User: The target is a DUF1027 domain-containing protein from the Terrabacteria group.

Target sequence: MEVITIHNRKYQVLNNYKDAINIEELEEKITEYFDDFDYIVGDIAYGKLRLKGFNSKTNKNFKELNDVDKVNDYIKNNCAYGCRWFMISEIKN

Starting nanobody, numbered sequentially: QLQLVESGGGLVQAGGSMRLSCAASRNISNFLVGWHRQAPGKQRELVAKIFFEGPLYADSVKGRFTISRDNTKNTVYLQMNSLKVEDTAVYYCAAFDLRRRKEYWGQGTQVTVSS

Co-folded model of the target and the binder:
Amino acid sequence: MEVITIHNRKYQVLNNYKDAINIEELEEKITEYFDDFDYIVGDIAYGKLRLKGFNSKTNKNFKELNDVDKVNDYIKNNCAYGCRWFMISEIKN
Amino acid sequence: QLQLVESGGGLVQAGGSMRLSCAASRNISNFLVGWHRQAPGKQRELVAKIFFEGPLYADSVKGRFTISRDNTKNTVYLQMNSLKVEDTAVYYCAAFDLRRRKEYWGQGTQVTVSS
């Protein structure tokens, strides 16, 4: 299991398609906003990193738009064919 | 709680084929599932996994191994063709529950490829 560290917090890497993770960009873009999400998905389109938070249905902040079961649809709809993307989850406790 | 039980391992000649099965004690359709292996004295390594976009394979097994799943039977498969002595290892089934953020492992099944 690959683990990365961002702002002294550890994340399990669930996917890193085509080496999409850049630690410096993640440290710039990961903010406290993402503390309420179970998962963070990033995609790189034409050199630009975008992040989106996703939750399981058991998360108290769950919303349909951020359902983790829709990650595949999100990537298909928003990331060009074969684009680079990743999925991470903070290791807590 | 989830139990994973591997089966189908054994002794096989180089160039042969073998299919591994991993039976789950409950529905795993919403899990990320995969196979890992560990040869004696080496670190456990990913062999194959089913991810949202489809299967991903280690470079050493691409074109020879195929991962699949049957959600109606709660079972994950690894079809291994063109086996090499280097494929000798204990093979482990793994599943990650996205909703509970928990990882589960089977106890492993031995695959031995003889020349």
């Amino acid at each position: 299991m690959e683990v990365i560290t961002i702002h002294n917090r550890k994340y399990q890497v669930l996917n890193n398609y085509k080496d999409a993770i850049n630690i410096e960009e993640l440290e710039e873009k990961i903010t406290e906003y993402f503390d309420d999400f179970d998962y963070i998905v990033g995609d790189i389109a034409y050199g630009k990193l975008r992040l989106k938070g996703f939750n399981s249905k058991t998360n108290k902040n769950f919303k349909e738009l951020n359902d983790v079961d829709k990650v595949n649809d999100y990537i298909k709809n928003n990331c060009a064919y074969g684009c680079r993307w990743f999925m991470i989850s903070e290791i807590k406790n | 709680q989830l139990q994973l039980v591997e089966s189908g391992g054994g002794l096989v000649q180089a160039g042969g084929s073998m299919r591994l099965s991993c039976a789950a004690s409950r529905n795993i359709s919403n899990f990320l599932v995969g196979w890992h292996r560990q040869a004696p004295g080496k670190q456990r390594e990913l062999v194959a996994k089913i991810f949202f976009e489809g299967p991903l394979y280690a470079d050493s097994v691409k074109g020879r191994f195929t991962i699949s799943r049957d959600n109606t039977k709660n079972t994950v498969y690894l079809q291994m063709n063109s086996l090499k002595v280097e494929d000798t290892a204990v093979y482990y089934c793994a599943a990650f529950d996205l909703r509970r953020r928990k990882e589960y492992w089977g106890q492993g099944t031995q695959v031995t490829v003889s020349s």

Model: All structures and binding changes discussed here are computed predictions for each variant, not measurements.

User: If the starting nanobody acquires E53S, which direction would binding move?

Model: Probably nowhere; predicted binding stays flat. E53, in the binder's CDR2, only grazes target N72 and W85, and serine still brushes W85. There seems to be little to lose, and the starting design remains the incumbent.

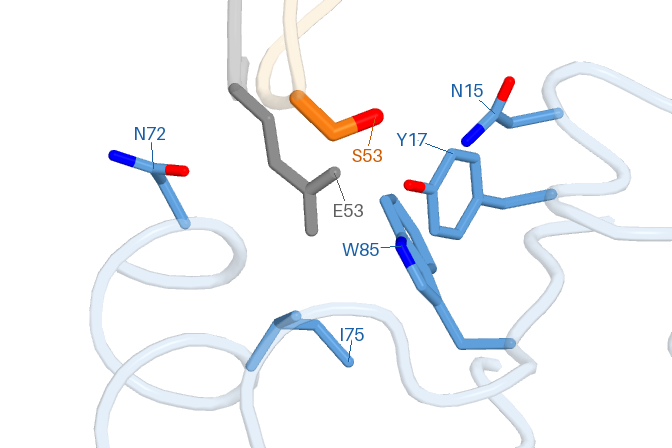
E53S, with the old side chain gray, the new one orange, and target residues including N72 and W85 blue. The close-ups each come from a single predicted structure, whose polar contacts are dashed; the discussion ignores those that don't recur across predictions.

User: Is R101Y a swap I'd regret ordering?

Model: Probably; predicted binding gets worse. This CDR3 arginine lies against target D38, forms a salt bridge with it and hydrogen-bonds to S89, although the target's positive K92 is close. The tyrosine variant cannot be placed reliably, so blaming the loss of those polar contacts is an inference.

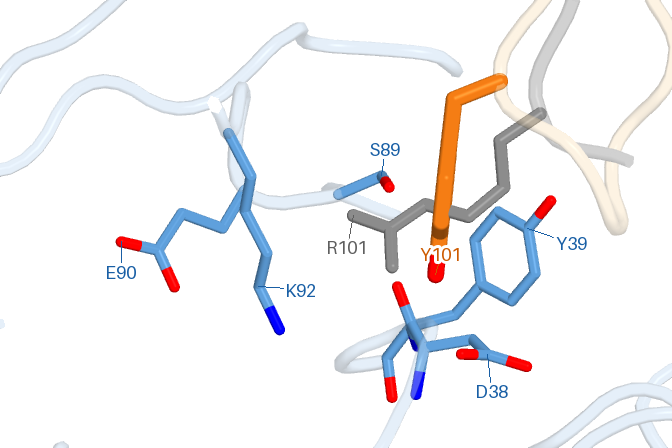
R101Y overlaid on the earlier pose, near target D38, S89 and K92.

User: How does F52K look for binding?

Model: Poor; modelled binding deteriorates. F52 in CDR2 rests against target V71, N72 and M87. The variant's position is uncertain, but a charged lysine presumably suits this largely nonpolar patch less than a ring does.

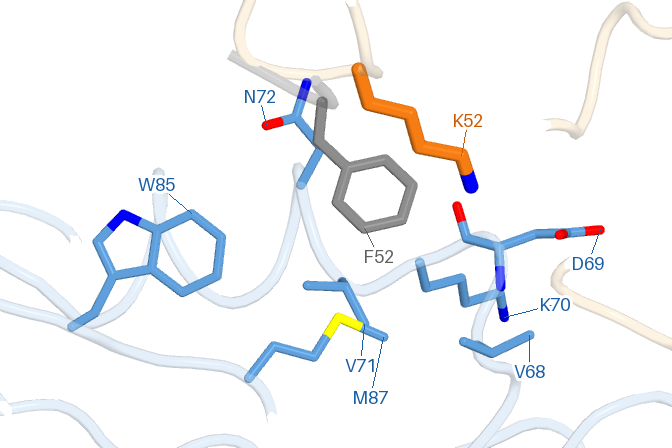
F52K overlaid on the earlier pose, near target V71, N72 and M87.

User: Choose one label for E53D: beneficial, detrimental, or neutral.

Model: Neutral, by prediction. The shorter acid settles against target W85 and hydrogen-bonds to it, where glutamate made only glancing contact. An extra hydrogen bond need not help, perhaps because it replaces one to water.

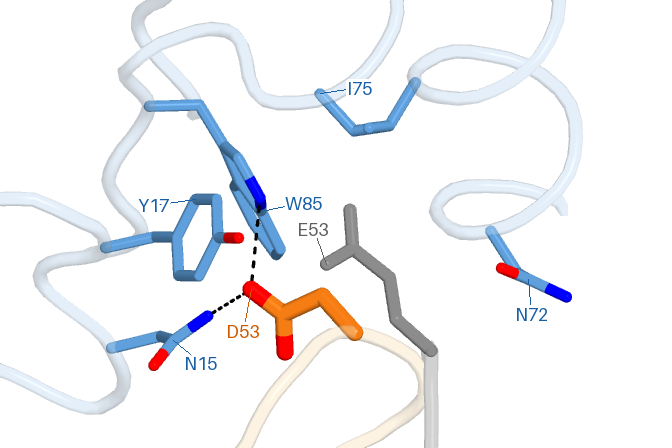
E53D beside target N72 and W85.

User: How does R99P change affinity for the target?

Model: It is expected to lower it. R99 in CDR3 forms a salt bridge with target D69 and meets S56 through packing and a backbone hydrogen bond. No dependable arrangement emerges for proline, which lacks both the charge and a backbone NH and may also distort the loop.

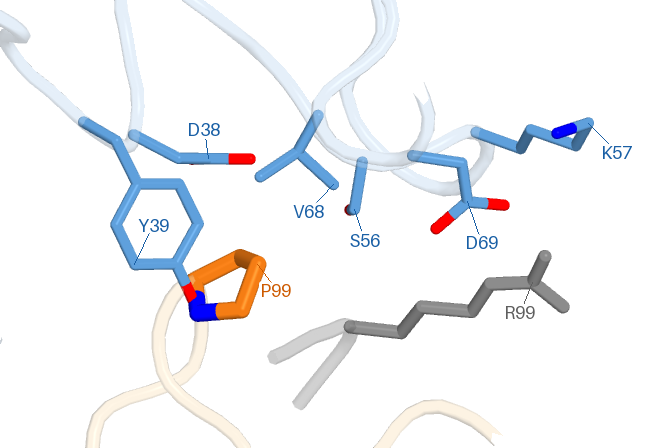
R99P overlaid on the earlier pose, near target S56 and D69.

User: Suppose the incumbent acquires R101A. Which way would binding move?

Model: Downward, the prediction says. How this variant sits is unclear, but alanine cannot reproduce arginine's bonds to target D38 and S89. With both a large and a small replacement faring worse, arginine's particular chemistry seems to matter.

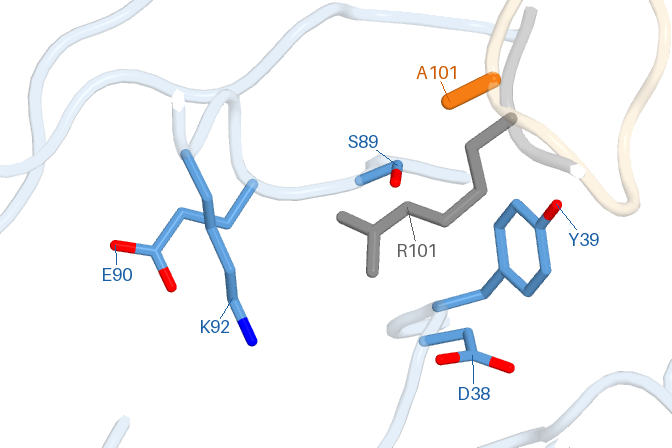
R101A beside target D38, Y39 and S89.

User: Would I regret ordering G54Y?

Model: No, it improves predicted binding. The CDR2 glycine has no stable contact, whereas tyrosine reaches target Y17, I75 and W85. Covering that aromatic and aliphatic surface plausibly explains the gain. Nearby, binder F51 trades target N15 for V71, which binder F52 releases. This variant becomes the incumbent.

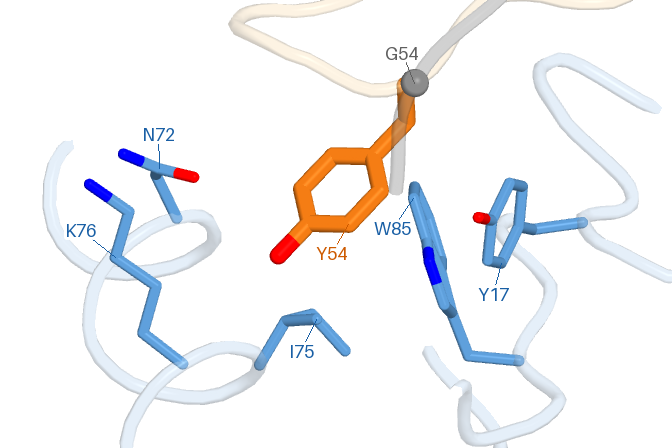
G54Y near target Y17, I75 and W85, with the old binder overlaid on the new pose.

User: How does F51L look?

Model: Very promising: computed binding improves greatly. In CDR2, phenylalanine touches target V71, W85 and M87, while leucine sits against N15 and W85. Binder F52 regains target V71, so the smaller residue may let its neighbours fit better. Binder R101 also gains a hydrogen bond to target Y39 and loses its salt bridge with D38. The swap is carried forward with G54Y.

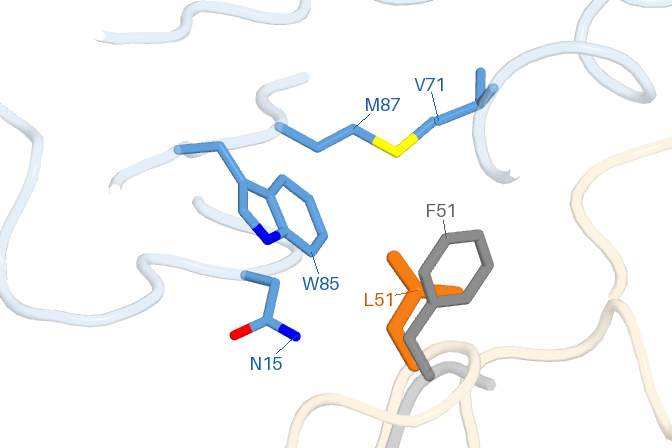
F51L among target N15, V71, W85 and M87.

User: Is R100Y beneficial, detrimental, or neutral?

Model: Beneficial, as modelled. This CDR3 arginine has no consistent partner, but tyrosine lies against target K57 and T58. Binder R99 gains a backbone-to-backbone hydrogen bond with target K57, while binder F96 eases off target Y39. A neutral ring probably suits a lysine-bearing loop better than another positive charge. R100Y joins the incumbent.

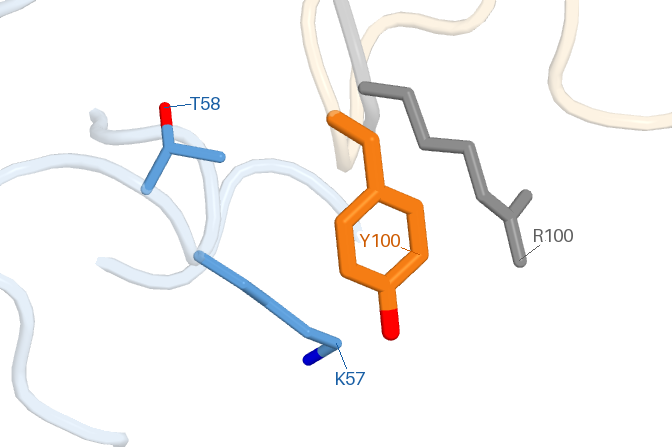
R100Y beside target K57 and T58.

User: What does P55H do to affinity?

Model: It lowers predicted affinity. The CDR2 proline only skims target N15, and histidine finds no lasting contact. However, binder L51 loses its packing with target N15, and binder Y54 loses its backbone hydrogen bond to the same residue. Proline may be holding the loop in shape, and it stays.

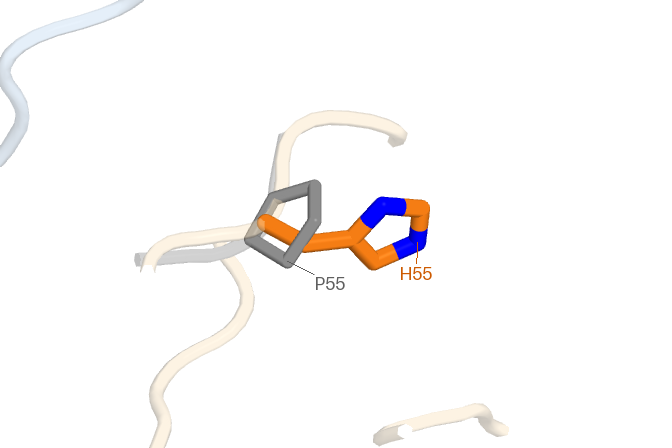
P55H, with no target residue close enough to draw.

User: If the incumbent takes on Y54D, where would binding go?

Model: Sharply downward, by prediction. Aspartate keeps contact with target Y17 but gives up I75, W85 and the backbone hydrogen bond to N15. New contacts from binder F52 to target W85 and binder L56 to target N15 do not compensate. Like glycine, aspartate seems too small to cover this patch, and its charge may add a penalty.

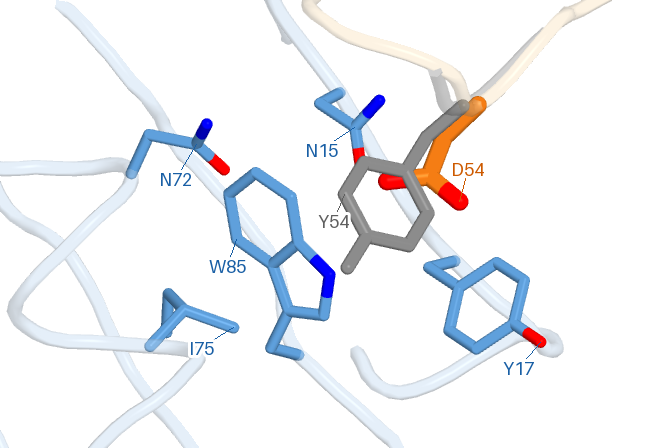
Y54D near target N15, Y17, I75 and W85.

User: Is L32F an order I'd regret?

Model: Probably; modelled binding gets far worse. Both residues at this CDR1 position lean on target L14, so the contacts do not explain the drop. The ring may simply be too bulky.

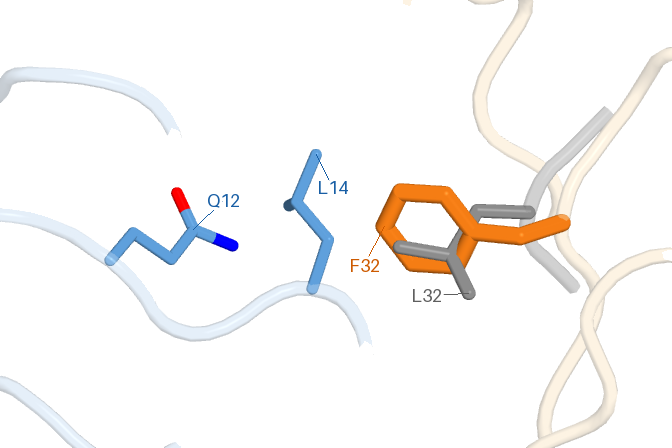
L32F beside target Q12 and L14.

User: How does L98W look for binding?

Model: Very poor; predicted binding falls steeply. L98 in CDR3 nestles among target Y39, V68 and M87, with a backbone hydrogen bond to Y39. Tryptophan keeps that packing and adds target L14, but loses the bond. Binder K49 and R99 also lose their hydrogen bonds to the target backbone at V13 and K57, and R99 stops packing against target D69. Although binder L32, L51 and F52 pick up contacts, the larger ring appears to push the interface out of alignment.

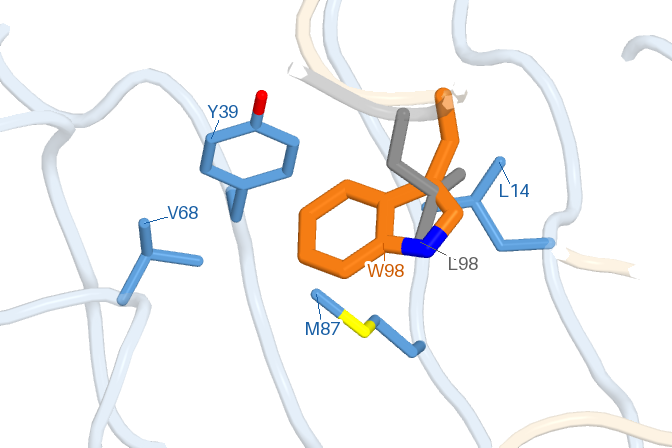
L98W among target L14, Y39, V68 and M87, with the old binder overlaid on the new pose.

User: Which label fits F52G: beneficial, detrimental, or neutral?

Model: Detrimental, in the prediction. Phenylalanine covers target V71 and N72, while glycine hardly reaches N72, and binder L51 loses target N15. Together with the lysine round, this suggests the position needs nonpolar bulk.

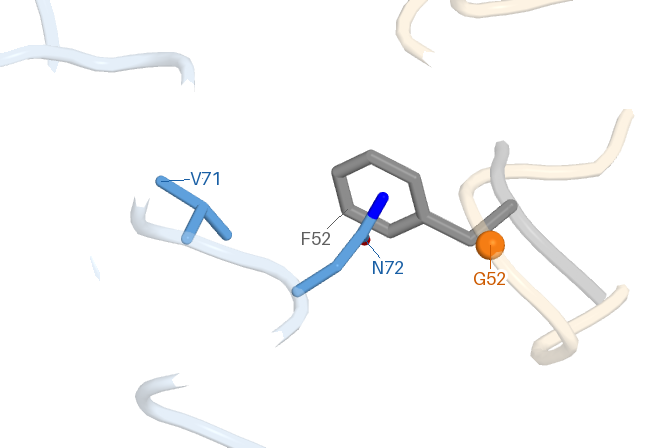
F52G beside target V71 and N72.

User: How does L32I change affinity?

Model: It is expected to leave it about the same. Isoleucine meets target L14 as leucine does. Binder R99 shifts its packing from target D69 to the like-charged K57, at no apparent net cost. Binder position 32 seems to accept a similar-sized aliphatic residue more readily than a ring. The incumbent keeps leucine.

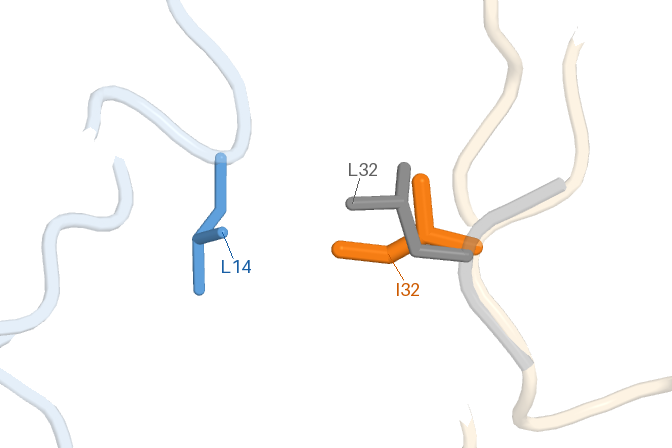
L32I beside target L14.

User: If the current incumbent acquires E53D, which direction would binding move?

Model: Probably nowhere; computed binding is flat again. Glutamate brushes target N72 and K76, and this time aspartate holds no contact. The position looks peripheral in both backgrounds, and E53 stays.

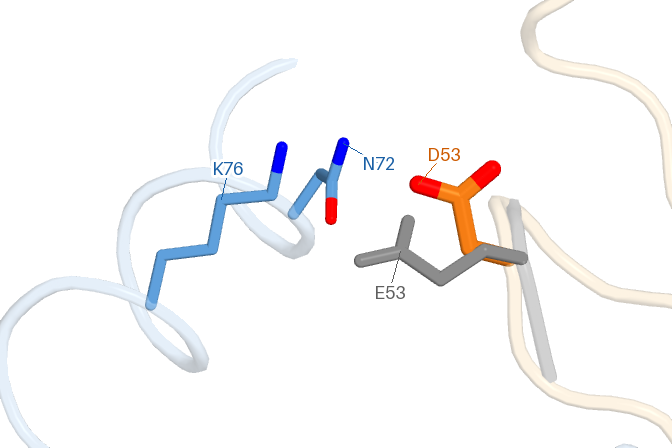
E53D near target N72 and K76.

User: Would I regret R101F, binding-wise?

Model: Probably; binding is predicted to weaken. In the incumbent, arginine rests against target D38 and S56 and hydrogen-bonds to Y39 and S89. Phenylalanine touches target D38 and Y39 but makes neither bond, and renewed packing of binder F96 against target Y39 does not make up for that. Since the salt bridge is already absent, arginine's long reach and hydrogen bonding may be what all three replacements fail to match.

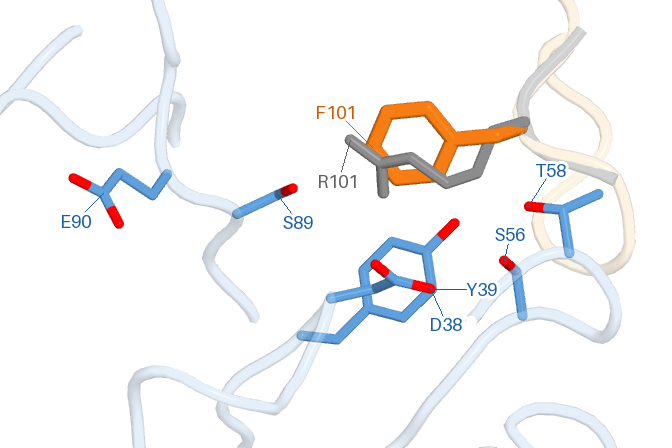
R101F near target D38, Y39, S56 and S89.

User: How does L98Y look?

Model: Very poor; modelled binding deteriorates badly. Tyrosine retains target Y39, including the backbone hydrogen bond, and M87, but exchanges V68 for L14. The gains and losses elsewhere match those with tryptophan, including the broken hydrogen bonds from binder K49 and R99. Both aromatics seem too large for the space leucine fills.

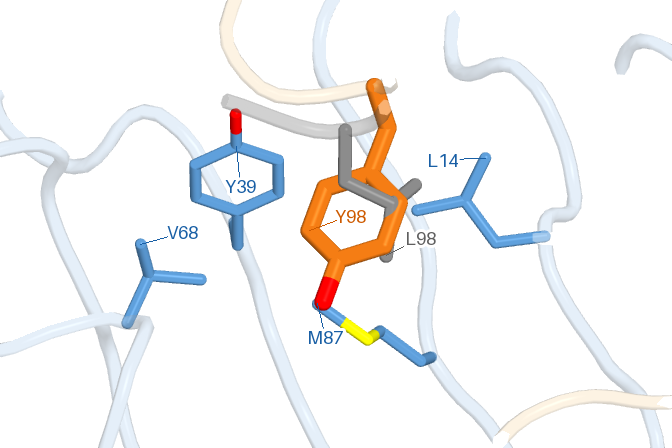
L98Y among target L14, Y39, V68 and M87, with the old binder overlaid on the new pose.

User: Choose a label for F96E: beneficial, detrimental, or neutral.

Model: Neutral, as predicted. Either residue at this CDR3 position only grazes target Y39. Binder R101 recovers its salt bridge with target D38 while binder L98 loses target M87, changes that may offset each other. The incumbent stands.

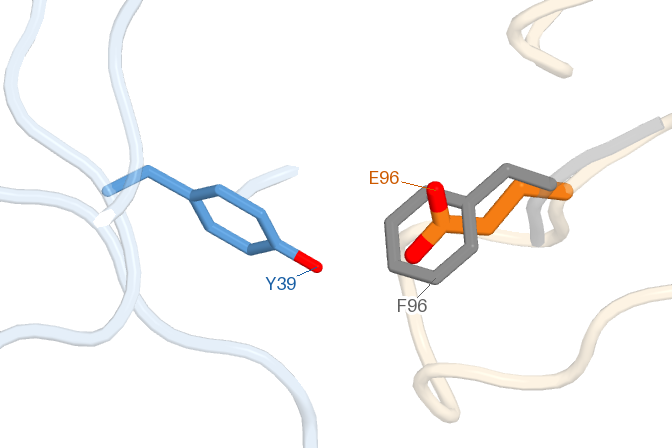
F96E beside target Y39.

User: Which design comes out best overall?

Model: The one carrying F51L+G54Y+R100Y. It is predicted to bind far better than the start, and its interface is modelled with confidence.

Final sequence: QLQLVESGGGLVQAGGSMRLSCAASRNISNFLVGWHRQAPGKQRELVAKILFEYPLYADSVKGRFTISRDNTKNTVYLQMNSLKVEDTAVYYCAAFDLRYRKEYWGQGTQVTVSS

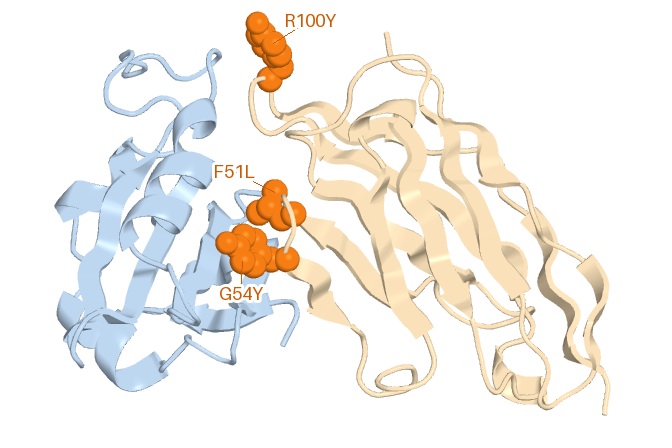
The whole final complex, with the target pale blue, the binder pale orange and the side chains changed by F51L+G54Y+R100Y as orange spheres.

User: What does this target want from a binder?

Model: In CDR2, the predictions favor leucine at 51 against target N15, phenylalanine at 52 against V71 and N72, and tyrosine at 54 across Y17, I75 and W85. Binder P55 seems to support that arrangement. Binder K49 hydrogen-bonds to the target backbone, though no round tests it.

In CDR3, they favor leucine at 98 among target Y39, V68 and M87, arginine at 99 paired with D69, tyrosine at 100 along K57 and T58, and arginine at 101 bonding to Y39 and S89. In CDR1, leucine or isoleucine at 32 suits target L14. Binder positions 53 and 96 tolerate the swaps tried.

On the binder, the predictions argue against aromatics at 32 or 98, glycine or lysine at 52, glycine or aspartate at 54, histidine at 55, proline at 99, and replacing R101. They favor adding rings where a position has no steady partner and target surface lies within reach, and keeping leucine-sized side chains where the fit already appears close.